The target is a bacterial DUF2188 domain-containing protein.

Target sequence: MTSPKAHIVQREDGEWVSIIEGNQRASVKVKTQREAYIIQRERFNKASGGEILIHGRDGKIREKNTISPMKDKYPPKG

Starting nanobody, numbered sequentially along the chain: QVQLVESGGGLVQVGGSLRLSCVVSGSIATIFLIGWYRQAPGKRREMVADIYLNVVERYAGSVKGRFTISRDNAKKTSYLQMNNVKPEDTGVYYCRLITSPDYWGQGTQVTVSS

Nothing here was measured in an experiment: the structures and the binding outcomes are all computed predictions.

## Variant 1: Y52I

Can you say whether Y52I raises binding over the starting design, our first baseline?

Prediction: It doesn't; it lowers it sharply. The binder's Y52, in CDR2, rests against V9 and H55 on the target's strands. With isoleucine, the complex cannot be modelled reliably. Isoleucine is hydrophobic but shorter and branched, so it may fail to cover the surface that the flat ring spans.

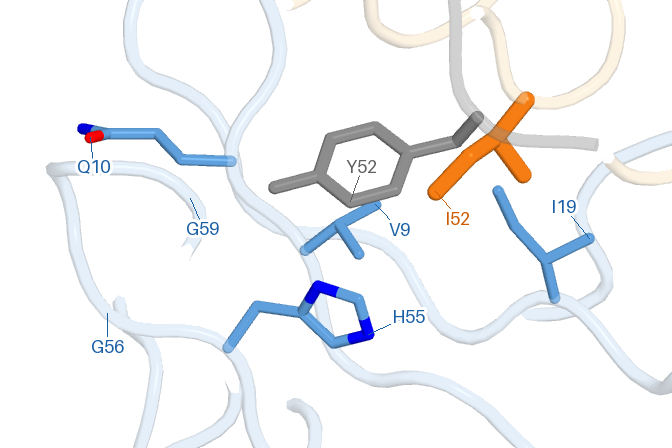
Y52I near target V9, I19 and H55, with the old side chain gray, the new one orange and target residues blue. In every panel, a dashed line is a polar contact in that particular model; the text follows the consensus of the predictions, so the two can differ.

## Variant 2: Y59E

Which direction does binding move with Y59E?

Prediction: Steeply downward. The binder's Y59, in CDR2, makes a backbone hydrogen bond to target E12, and the variant has no dependable placement. Glutamate has the same backbone, so that bond alone does not explain the drop. The tyrosine side chain may help hold this stretch in position.

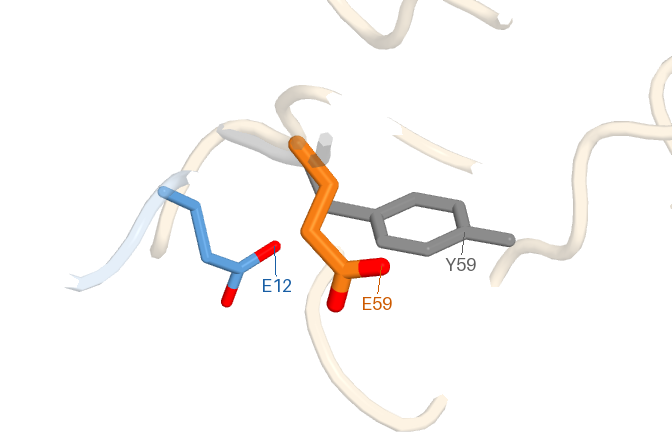
Y59E laid onto the baseline pose, beside target E12.

## Variant 3: Y59N

Might Y59N make this nanobody a weaker binder?

Prediction: Yes, much weaker. Again the binding geometry becomes uncertain, and the bond to target E12 cannot be confirmed. Asparagine is neutral, so charge repulsion cannot account for both results here. Losing the aromatic ring is the likelier shared cause.

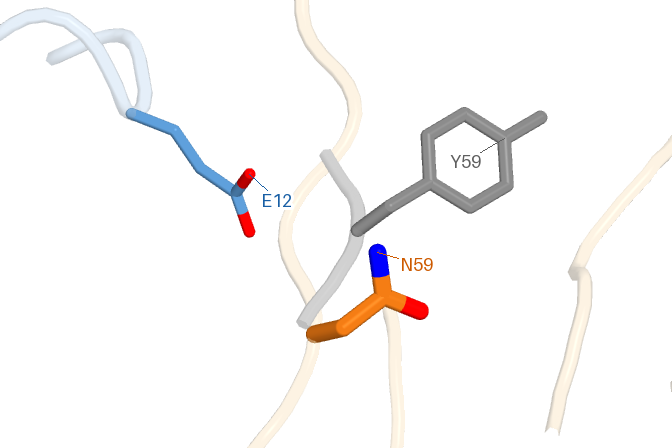
Y59N beside target E12.

## Variant 4: D102W

How does D102W change affinity for the target?

Prediction: It probably lowers it a great deal. The binder's D102, in CDR3, forms a salt bridge with target K60, and the tryptophan variant finds no convincing fit. A bulky neutral ring cannot replace that charge pairing. The acid may be especially useful because the binder's positive R96 also lies near that lysine.

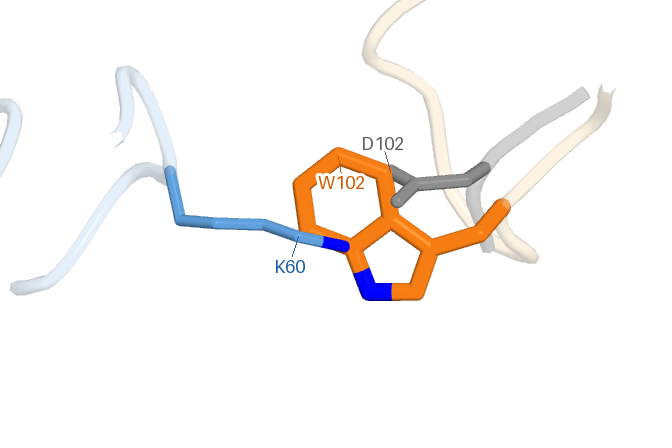
D102W laid onto the baseline pose, beside target K60.

## Variant 5: Y52E

Does Y52E raise binding?

Prediction: It doesn't; binding falls far below the baseline. Glutamate replaces the ring that lies against target V9 and H55, and no trustworthy complex emerges. As with isoleucine, the broad aromatic face is gone, and a charge beside valine may add a further cost.

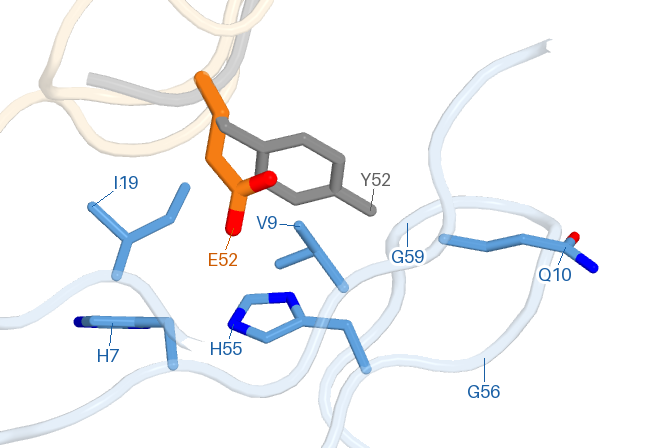
Y52E laid onto the baseline pose, among target residues including H7, V9, I19 and H55.

## Variant 6: Y52R

Which way does binding move with Y52R?

Prediction: Downward, by a wide margin. The tyrosine's contacts with target V9 and H55 give way to an unresolved binding mode. Arginine is long and has a flat tip, yet neither its reach nor its positive charge seems to stand in for a rigid ring.

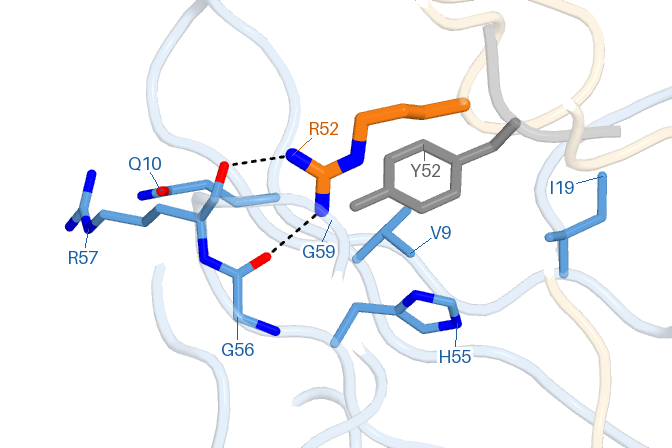
Y52R near target V9, I19, H55 and R57.

## Variant 7: V55W

Would V55W make the nanobody a weaker binder?

Prediction: Yes, far weaker. The binder's V55, in CDR2, nestles against target I19 and the loop residues R25 and A26. With tryptophan, the model cannot settle on an arrangement. The site probably suits a compact hydrophobic group and lacks room for a double ring.

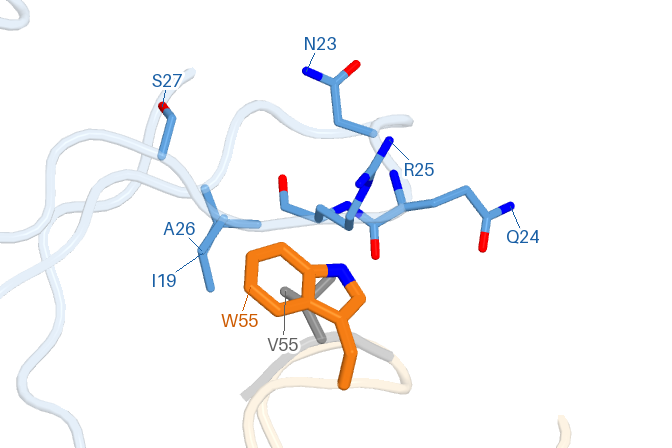
V55W laid onto the baseline pose, near target I19, Q24, R25 and A26.

## Variant 8: Y52Q

How does Y52Q change affinity?

Prediction: It probably lowers it severely. Glutamine is polar and uncharged, but it too leaves the docking uncertain where tyrosine met target V9 and H55. With aliphatic, acidic, basic and neutral polar replacements all faring badly, the simplest inference is that this patch favors the tyrosine's shape.

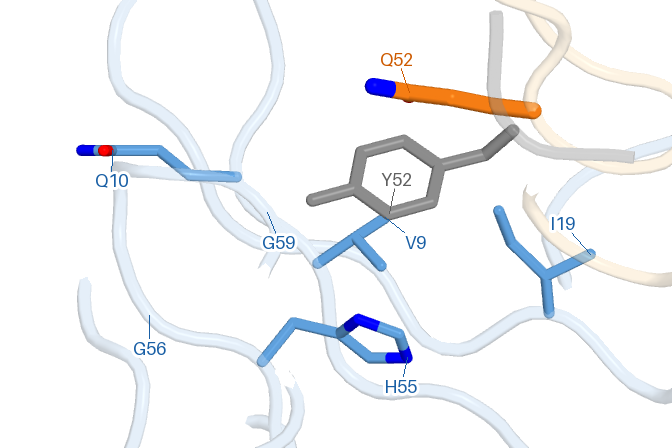
Y52Q near target V9, I19 and H55.

## Variant 9: L33H

Can you tell whether L33H raises binding?

Prediction: It doesn't; it lowers it. The binder's L33, in CDR1, sits against target G59, while the histidine variant cannot be placed with assurance. Glycine has no side chain, so its partner lies close to the backbone. A polar ring may fit there less well than leucine's branched tip.

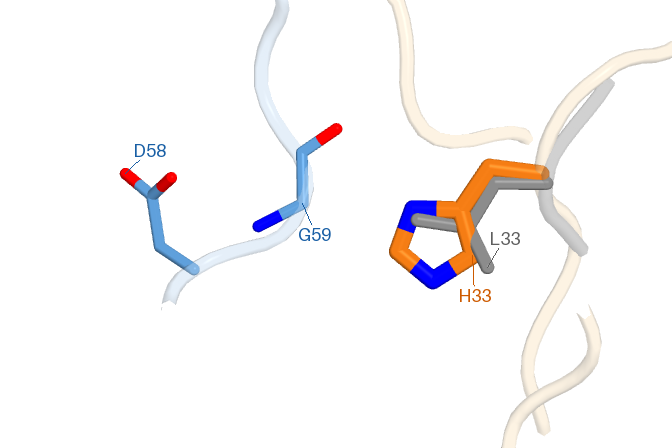
L33H beside target D58 and G59.

## Variant 10: I98L

Which direction does binding take with I98L?

Prediction: Sharply downward. The binder's I98, in CDR3, leans on target G59 and K60, and leucine yields no reliable complex. The two side chains share the same atoms but branch at different points, which suggests that exact shape matters against this loop.

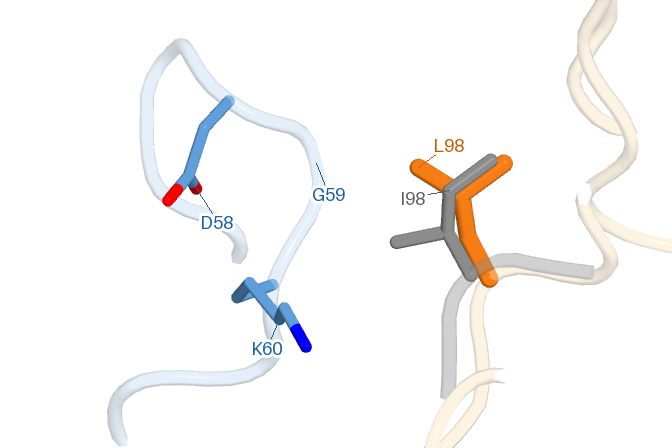
I98L laid onto the baseline pose, near target D58, G59 and K60.

## Variant 11: T99S

I wonder, does T99S make this a weaker binder?

Prediction: Not weaker; stronger, in fact. Binder position 99, in CDR3, makes a backbone hydrogen bond to target K60 as either threonine or serine. Elsewhere, the binder's Y52 gains a contact with target G59. Removing a methyl group may let the loop settle differently, though the unchanged local bond does not explain the gain. T99S is carried forward into the baseline.

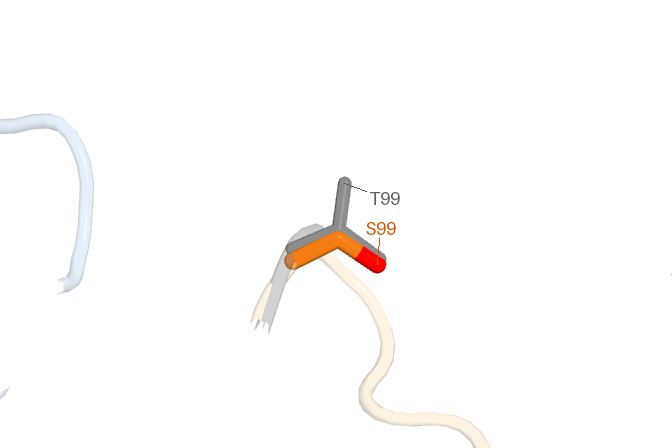
T99S, with no target residue close enough to be drawn.

## Variant 12: L33M

How does L33M change affinity relative to the T99S baseline?

Prediction: It probably lowers it greatly. Methionine replaces the leucine that touches target G59, and the binder's position becomes doubtful. Since methionine is also hydrophobic, polarity cannot explain both this result and that of histidine. Leucine's particular shape seems to be what counts.

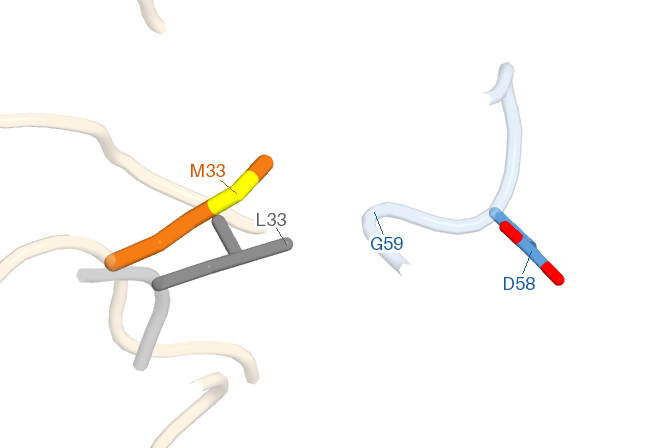
L33M beside target D58 and G59.

## Variant 13: E57L

Does E57L raise binding?

Prediction: It doesn't; it cuts it heavily. The binder's E57, in CDR2, only grazes target E12, yet the leucine variant has no credible docking arrangement. So faint a contact does not explain the loss. The glutamate may instead support the nanobody's own structure.

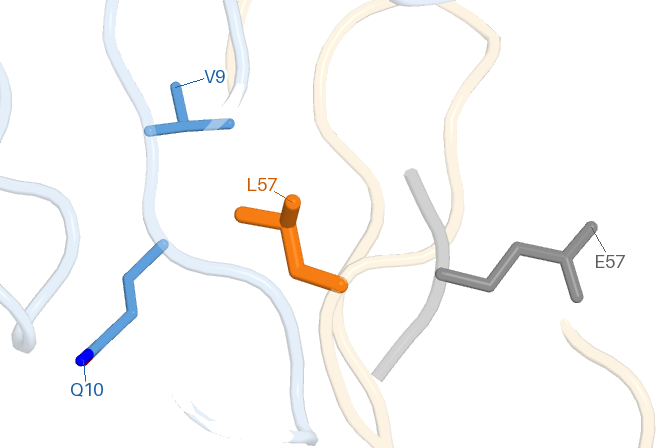
E57L laid onto the baseline pose, near target V9 and Q10.

## Variant 14: F32I

Which way does binding go with F32I?

Prediction: Strongly upward. In the baseline, the binder's F32, in CDR1, touches target H7 and I61, whereas isoleucine touches only H7. Meanwhile, the binder's Y52 trades its contact with target G59 for one with I19. The smaller side chain may let the nanobody seat better, bringing the tyrosine onto a more hydrophobic partner. F32I joins T99S in the baseline.

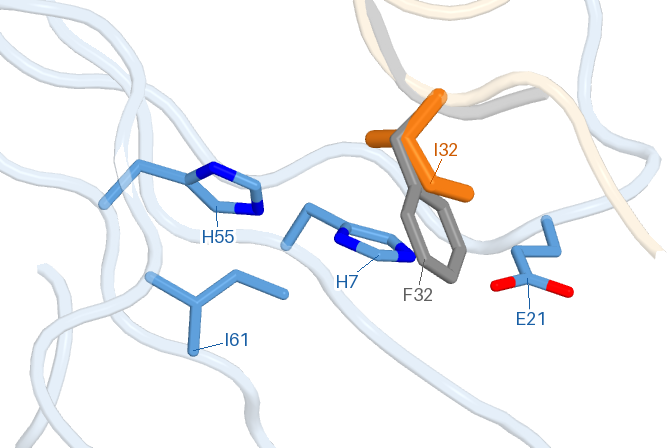
F32I near target H7, E21, H55 and I61.

## Variant 15: I98M

Could you tell me whether I98M weakens the F32I/T99S baseline?

Prediction: Yes, it makes a weaker binder. Methionine still touches target K60 but gives up isoleucine's contact with G59. The binder also loses S99's backbone hydrogen bond and D102's salt bridge to target K60, along with Y52's contact with target I19. Like leucine, methionine lacks a branch next to the backbone, and that branch may brace CDR3 against the target loop.

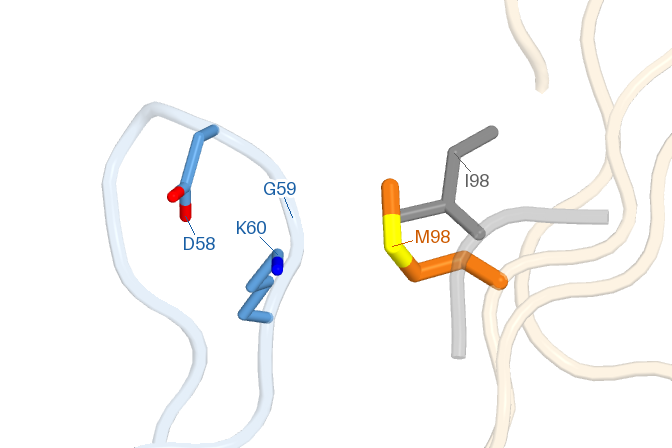
I98M near target D58, G59 and K60.

## Variant 16: R58D

How does R58D change affinity for the target?

Prediction: It probably lowers it drastically. The binder's R58, in CDR2, lies against target E12 and donates a hydrogen bond to the backbone of target R57. The aspartate variant leaves the complex ill defined. Aspartate is short, cannot normally donate that bond and brings a negative charge toward E12, any of which could contribute.

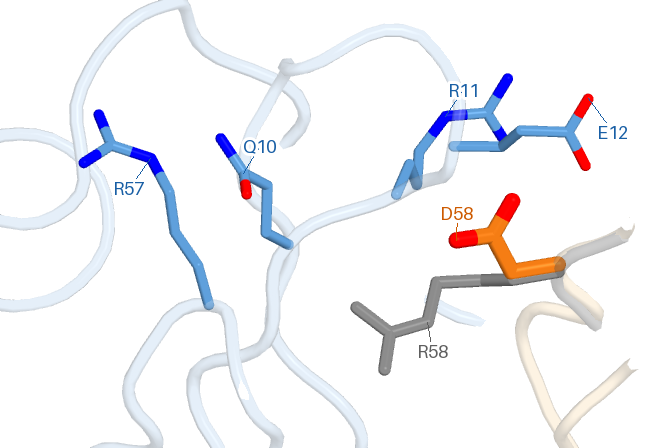
R58D laid onto the baseline pose, near target Q10, R11, E12 and R57.

## What this target wants

The best design overall is F32I/T99S, which has a confidently modelled interface and is predicted to bind far better than the starting nanobody.

Final sequence: QVQLVESGGGLVQVGGSLRLSCVVSGSIATIILIGWYRQAPGKRREMVADIYLNVVERYAGSVKGRFTISRDNAKKTSYLQMNNVKPEDTGVYYCRLISSPDYWGQGTQVTVSS

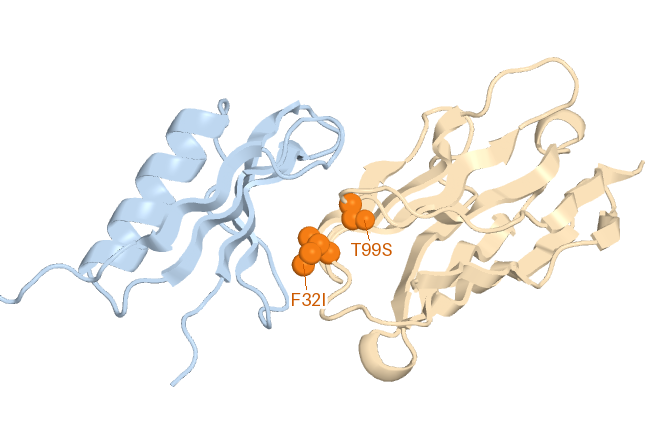
The final complex, with the target pale blue, the binder pale orange and the side chains of F32I/T99S as orange spheres.

On the target's strands, the predictions favor closely fitted hydrophobic side chains. The binder's tyrosine at 52 covers target V9, I19 and H55, and isoleucine at 32 suits the spot by target H7 better than phenylalanine. Compact valine at 55 fits between target I19 and the Q24 to A26 loop. Binder L53 and V56 also touch target I19, though neither was varied.

Against target G59 and K60, the predictions favor leucine at binder position 33, isoleucine at 98, serine at 99 and aspartate at 102 to pair with the lysine. Around target E12, they favor keeping the binder's R58 and Y59, along with E57 despite its faint contact. The binder's framework K64, also untested, adds a salt bridge to that target glutamate.

The predictions argue against removing the rings at binder positions 52 and 59, putting tryptophan at 55 or 102, or reversing the charge at 58. Even mild hydrophobic swaps at 33 and 98 are disfavored. Both computed gains come from modestly trimming a side chain while retaining its hydrophobic or polar character.